# Mutations in a minibinder against a Paenibacillus acetyltransferase

The target was ribosomal-protein-alanine N-acetyltransferase from Paenibacillus.

Target sequence: MIELVLMNHEQYEAFRDQSAADYAAEKVAAGTWDAVDAERLATESFAKYLPQGKDTPGAYIYNIVDTAKQQIIGYIWLQISDAPAGKQAFLYDILIYEPYQGKGYGQATMKALDQVAIEEGAVKIGLHVFGHNLKALHVYEKAGYQITDYQMSKTLTL

Starting binder: RKSSLGAGLSVDRSLEEAENPYQRMLRSYAAKQGIAPEDVEELDESKMTAEQKMYYFQYQDALAGQ

The two are predicted to dock like this:
């Protein structure tokens, strides 16, 4: 059984530090940021998303827990905001750690996510998935997500 | 994070992709205000949804690297 358990302060700080480091590394690899600035820029970026840290209004940062094994298998960052049609959830990040992948946790995690979003009063959940991530797309479609938009590009030959 | 489910904050590989999400955010934001996107003079984060904030912040991150 999968449960989503809000991170405590220490867990949140570890999540933030690791996520900022990963974000910095990705931006350098993409050529967006110079390596010398990357840690500072990533820290500044996370401060925009989470200006009150773990207590930022609308931010819900969970550990994904296998309750039978008492193991943390990943995390979820869910954001809930008000909109005219009601509260809306947006999935900022979800990660199942590598040792736990391919073991059937994906669908149970998505079901648990639905439950916590409903408990917080959300009327829908949105997310963004990269087009090349076909495994994640399959998981989301099986969980009942529908594609609302395509963002497409074509490299022109000179 | 090679085996991530891939939602959320994953780094966009190009400014073109960042610009596309920003344009979508701007259209949605402007429509809520009842104006055209080109008439938005100043963005107010308190009026943004979480999705709009993600695109807006990703755009700012791309600019900060220039």

All structures and binding outcomes here were predicted by computer, and none was measured.

1. The first trial, D61Y in the binder's second helix, was predicted to destabilize the complex relative to the starting design. It replaced a short acidic side chain with a large aromatic one. Neither design could be placed reliably on the target, so no contacts explained the difference, and the start remained the current lead.

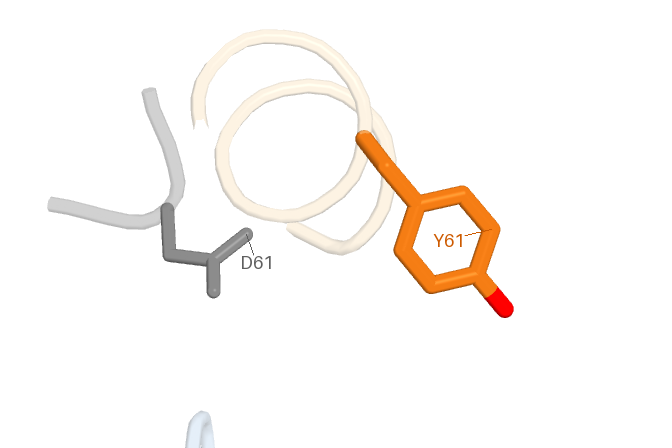
D61Y, with the old side chain gray and the new one orange; target residues, blue in the close-ups, are too distant to be drawn here. Each close-up shows one of several predicted models, with close polar atoms joined by dashes; the text follows the consensus of the predictions, so the two can differ.

2. S3Q/R13N/D61W was also predicted to destabilize the complex. It put amides at two binder loop positions and tryptophan at position 61. The binding geometry was again uncertain, and the aromatic ring's effect could not be separated from the loop changes.

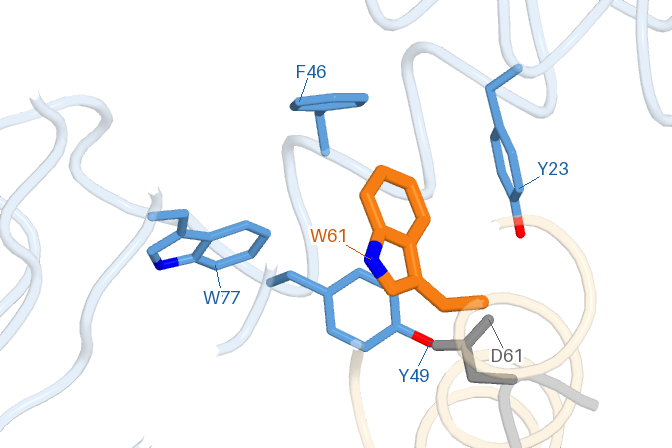
D61W with target residues Tyr23, Phe46, Tyr49 and Trp77.

3. The loop mutation D12P was predicted to stabilize the complex and became the current lead. The binder now had a well-defined placement, with Pro12 against the target's Phe130. Proline removes a charge, restricts the backbone and offers a nonpolar ring to an aromatic neighbor, any of which may have helped.

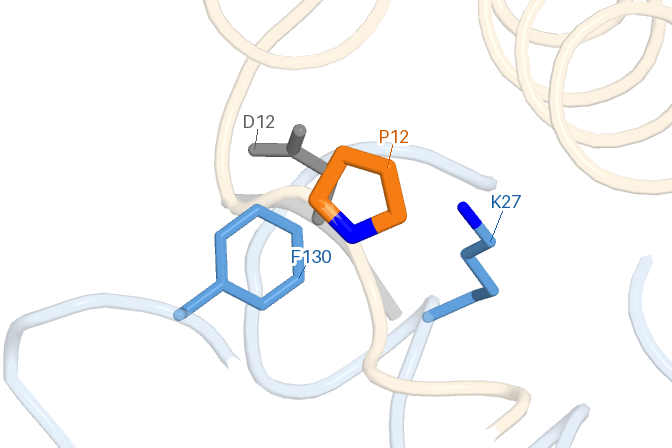
D12P with target residues Lys27 and Phe130.

4. For A7S/E16L/A64L, the prediction was a strongly destabilized complex. In the current lead, loop residue Ala7 lay against target Tyr140 and made a backbone hydrogen bond to it. Binder Ala64, in the second helix, met target Leu41, while Glu16 in the first had no consistent partner. The variant had no dependable placement. Larger side chains may have crowded either alanine site, but no mutation was tested alone.

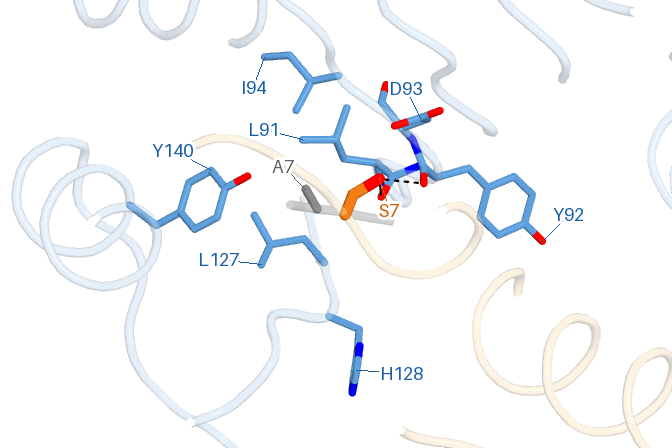
A7S with target residues including Tyr92, Asp93, His128 and Tyr140.

5. E51K, a charge reversal in the second helix, was predicted to destabilize the complex greatly. Binder Glu51 had rested against Phe90 on a target strand, whereas the lysine variant could not be positioned with confidence. Glu51 had no salt bridge to the target, so the contacts did not explain so large a loss.

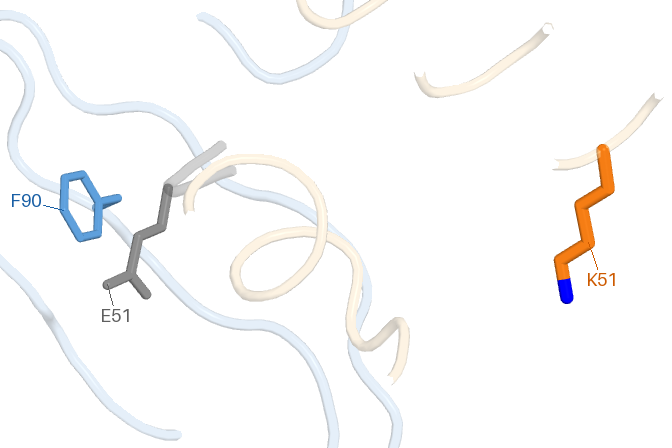
E51K with target residue Phe90.

6. Shortening a loop side chain through L9A was predicted to destabilize the complex. Binder Leu9 had nestled against target Tyr49 and Trp77, its backbone hydrogen-bonded to that of Tyr92. With alanine the placement became uncertain, plausibly because a methyl group could not cover those aromatic surfaces.

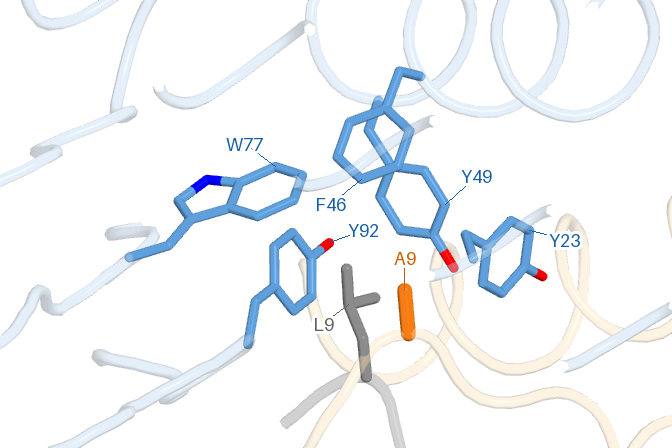
L9A with target residues Tyr23, Phe46, Tyr49, Trp77 and Tyr92.

7. With E51R, the complex was predicted to be sharply destabilized. As with lysine, an arrangement with binder Glu51 against target Phe90 gave way to an unresolved one. The two single mutations suggested that long, positively charged side chains suited this position poorly, without showing that an acid was required.

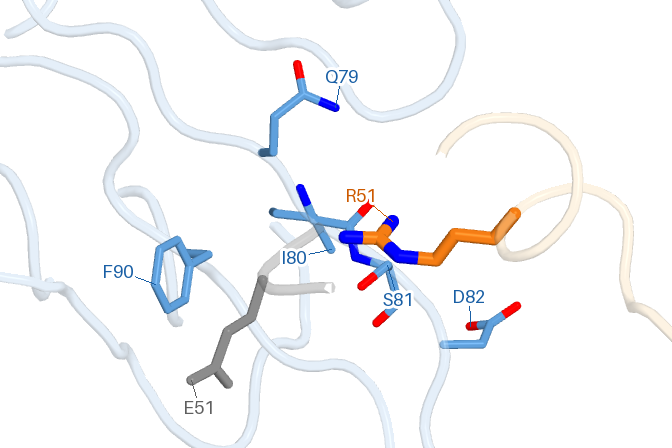
E51R with target residues Gln79, Ile80, Ser81, Asp82 and Phe90.

8. K2S/G6R/M54F left the predicted stability essentially unchanged. In the binder's loop, position 2 traded a glancing contact with target Leu95 for one with Gln101. Gly6 had only grazed the target, whereas Arg6 formed salt bridges with its Glu26 and Asp93 and a backbone hydrogen bond to Tyr140. In the second helix, Phe54 kept methionine's contacts with target Phe90, Tyr92 and His128, adding a backbone hydrogen bond to Tyr92. These extra interactions brought no net benefit, and the D12P design remained the current lead.

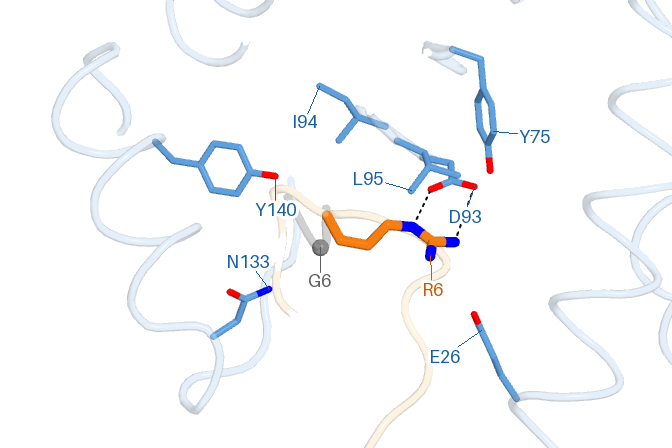
G6R with target residues including Glu26, Asp93 and Tyr140.

9. The loop mutations G8S/L9K/V11L were together predicted to destabilize the complex. Binder Gly8 had skimmed the target around Tyr92, Leu9 had met Tyr49 and Trp77, and Val11 had leaned on the target's helical residues Tyr23, Glu26 and Lys27. No reliable arrangement emerged for the variant. Putting a charge at leucine's aromatic site was a plausible cause, consistent with L9A, though the other mutations could have contributed.

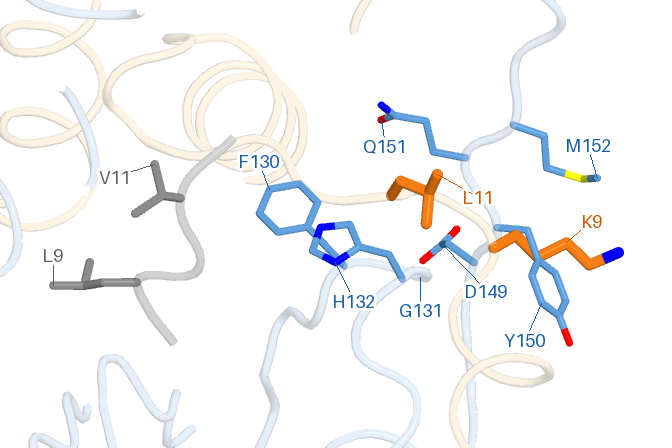
L9K and V11L with target residues including Phe130, His132 and Gln151.

10. K2N/S10L/T49Q was predicted to destabilize the complex severely. Among these binder loop residues, Ser10 had sat against target Phe130, while Lys2 and Thr49 had only brushed Leu95 and Ser81, respectively. The variant's position on the target was unclear, and the old contacts did not single out a cause.

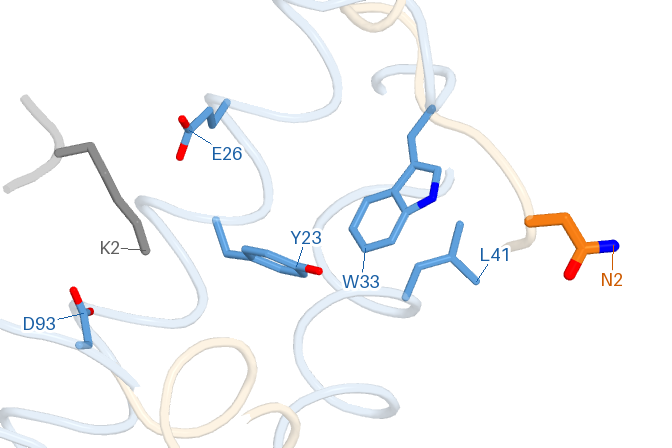
K2N with target residues Tyr23, Glu26, Trp33, Leu41 and Asp93.

11. P21F, in the first helix, was predicted to stabilize the complex greatly and joined D12P in the current lead. Binder Pro21 had made no lasting contact, but Phe21 reached target His128 and Gln151. The ring probably supplied useful packing surface, and removing proline may also have favored the helix. The binder's loop adjusted too: Leu5 met target Tyr140, Leu9 replaced Val11 against Tyr23, and Ser10 hydrogen-bonded to Glu26. Both Ser10 and Pro12 left target Phe130, so the proline contact from trial 3 was apparently dispensable here.

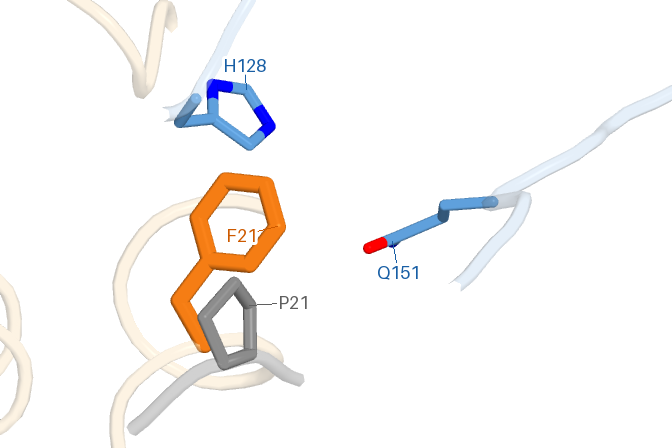
P21F with target residues His128 and Gln151.

12. Combining S10A/R24I/M54F was predicted to stabilize the complex, and all three mutations entered the current lead. Binder Ala10 gave up serine's hydrogen bond to target Glu26 and settled against His128 and Phe130, reasonable neighbors for a methyl group. In the first helix, position 24 exchanged faint contacts with target Asp149 and Gln151 for one with His128. Phe54 stayed against target Phe90 and Tyr92, with its backbone hydrogen bond going to Tyr92 where methionine's had gone to Tyr49. The binder also shifted, bringing Val11 to target Tyr23 and Glu26 and Asn20 to Gln151, while Leu5 left Tyr140. No single mutation could take the credit, especially as M54F had also appeared in a neutral trial.

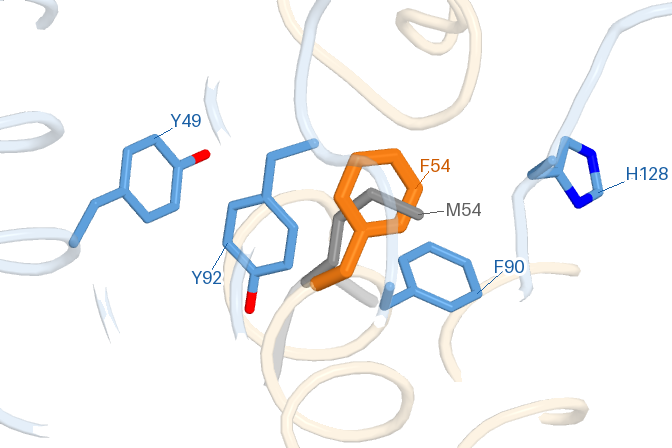
M54F with target residues Tyr49, Phe90, Tyr92 and His128.

13. In the second helix, F57R was predicted to destabilize the complex. Binder Phe57 had lain across target Lys48 and Tyr49. Arginine kept the Tyr49 contact and hydrogen-bonded to the Lys48 backbone, but that lysine lost its hydrogen bond with binder Gln60 and its salt bridge with Asp61. A positive charge beside Lys48 may have disturbed these neighboring interactions.

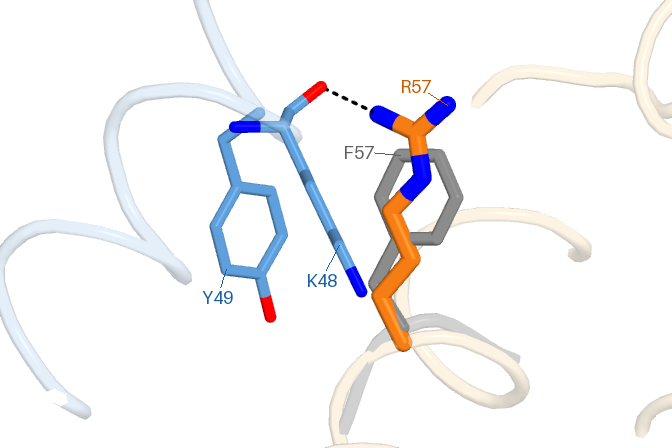
F57R with target residues Lys48 and Tyr49.

14. The prediction for A10P was a destabilized complex. Binder Ala10 had touched both His128 and Phe130 of the target, and proline retained only Phe130. New loop contacts, including a backbone hydrogen bond between binder Ser4 and target Ala136, did not compensate. The rigidity that may have helped at position 12 perhaps imposed an unsuitable shape here.

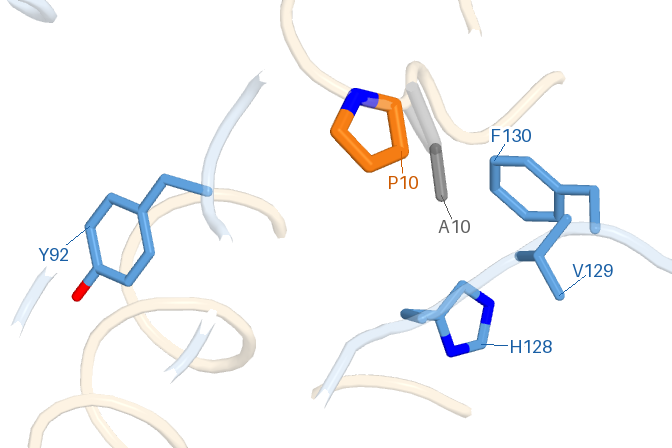
A10P with target residues Tyr92, His128, Val129 and Phe130.

15. Tested alone, R13N made no appreciable difference to predicted stability and was not kept. This binder loop residue switched from target His132 to Ala30, while binder Leu5 gained a contact with Ile96. The arginine's contact therefore appeared replaceable.

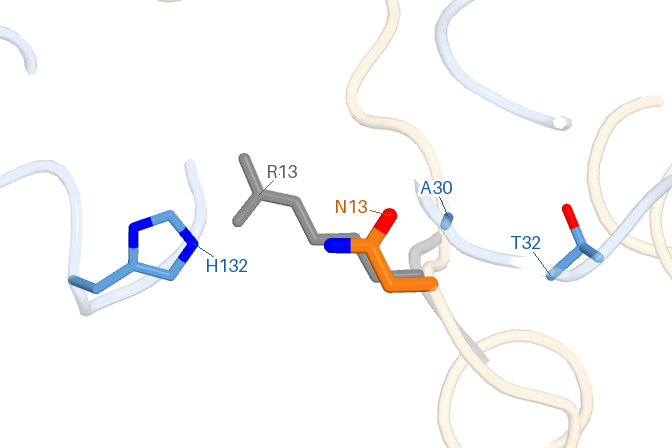
R13N with target residues Ala30, Thr32 and His132.

16. L5I/V11L/F57P was predicted to destabilize the complex markedly. In the binder's loop, Leu5 had sat among target Tyr23, Phe46 and Trp77, whereas isoleucine lay against Ile94 and Val139. Leu11 kept valine's contacts with target Tyr23 and Glu26 but lost Lys27. Pro57 retained only target Tyr49, and the hydrogen bonds from binder Gln60 to Lys48 and from Asp61 to Tyr49 disappeared. Proline lacks a backbone amide hydrogen and may have distorted the second helix, although its share of the loss was not isolated.

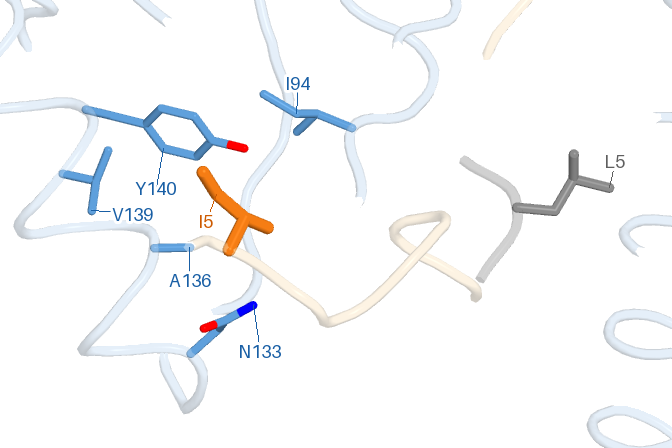
L5I with target residues Ile94, Asn133, Ala136, Val139 and Tyr140.

17. Removing a ring through F54S was predicted to destabilize the complex. Binder Ser54 still touched target Tyr92 but lost the backbone hydrogen bond to it, and both Ser54 and neighboring Tyr55 parted from target Phe90. Gains elsewhere, including a salt bridge from binder Arg1 to target Asp22, were insufficient. This aromatic patch seemed to favor a large nonpolar partner, though the trial did not rank phenylalanine against methionine.

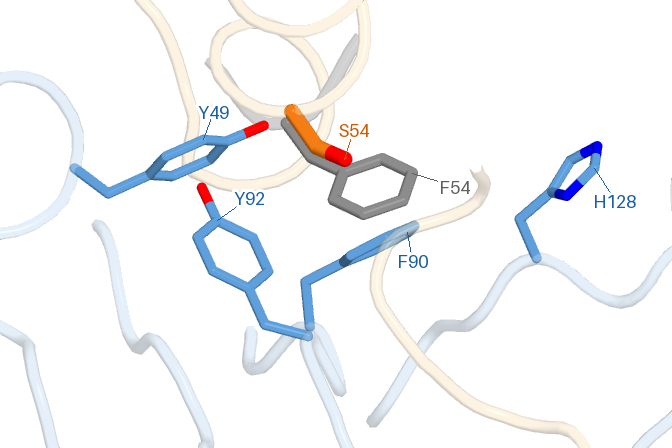
F54S with target residues Tyr49, Phe90, Tyr92 and His128.

18. A7H/F57L/D61M was predicted to destabilize the complex by a wide margin. Binder Asp61 had hydrogen-bonded to target Tyr23, Ser45 and Tyr49, made a backbone hydrogen bond to Trp33 and formed a salt bridge with Lys48. Methionine merely rested against Ser45. Binder Leu57 still met Lys48 and Tyr49 but lost the backbone hydrogen bond to Lys48, while His7 brushed target Glu26 and Asp93 where alanine had no regular partner. Losing the aspartate's polar network was a likely contributor, but the mutations were not separated.

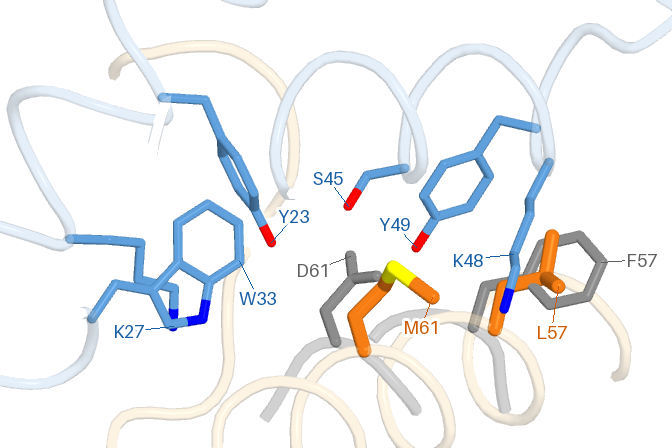
D61M and F57L with target residues Tyr23, Lys27, Trp33, Ser45, Lys48 and Tyr49.

The best design overall came from trial 12 and carried S10A/D12P/P21F/R24I/M54F. It was predicted to form a far more stable complex than the starting binder, with a confidently modelled interface.

Final binder: RKSSLGAGLAVPRSLEEAENFYQIMLRSYAAKQGIAPEDVEELDESKMTAEQKFYYFQYQDALAGQ

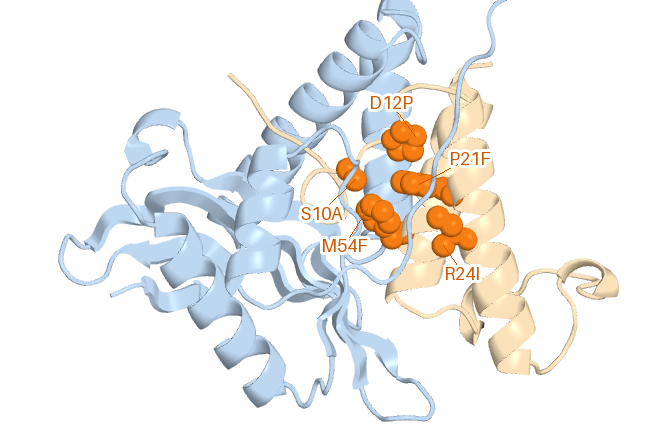
The final complex, with the target pale blue, the binder pale orange and the side chains that differ from the start as orange spheres.

Against this target, the predictions favored covering aromatic surfaces with nonpolar side chains. Target His128 and Phe130 were met by an aromatic ring at binder position 21, the source of a large gain on its own, and by a small alanine at position 10. Target Phe90 and Tyr92 favored a bulky hydrophobic residue at position 54, flanked by binder Glu51 and Tyr55. In the binder's loop, proline was preferred to aspartate at 12, while Leu5 and Val11 covered the region around target Tyr23. Leucine was preferred to alanine at 9 in an earlier lead, although it was not among the final design's main contacts.

Around target Lys48 and Tyr49, the predictions favored a ring backed by polar partners: binder Phe57 for packing, Gln60 for a hydrogen bond and Asp61 for hydrogen bonds and a salt bridge. They disfavored positive charge at 51 or 57, proline at 10 and serine at 54. Proline at 57 and bulky uncharged residues at 61 also looked unfavorable, though that evidence came from combined mutations or uncertain structures. Preserving the established interactions generally counted for more in the predictions than adding new contacts near the binder's amino terminus.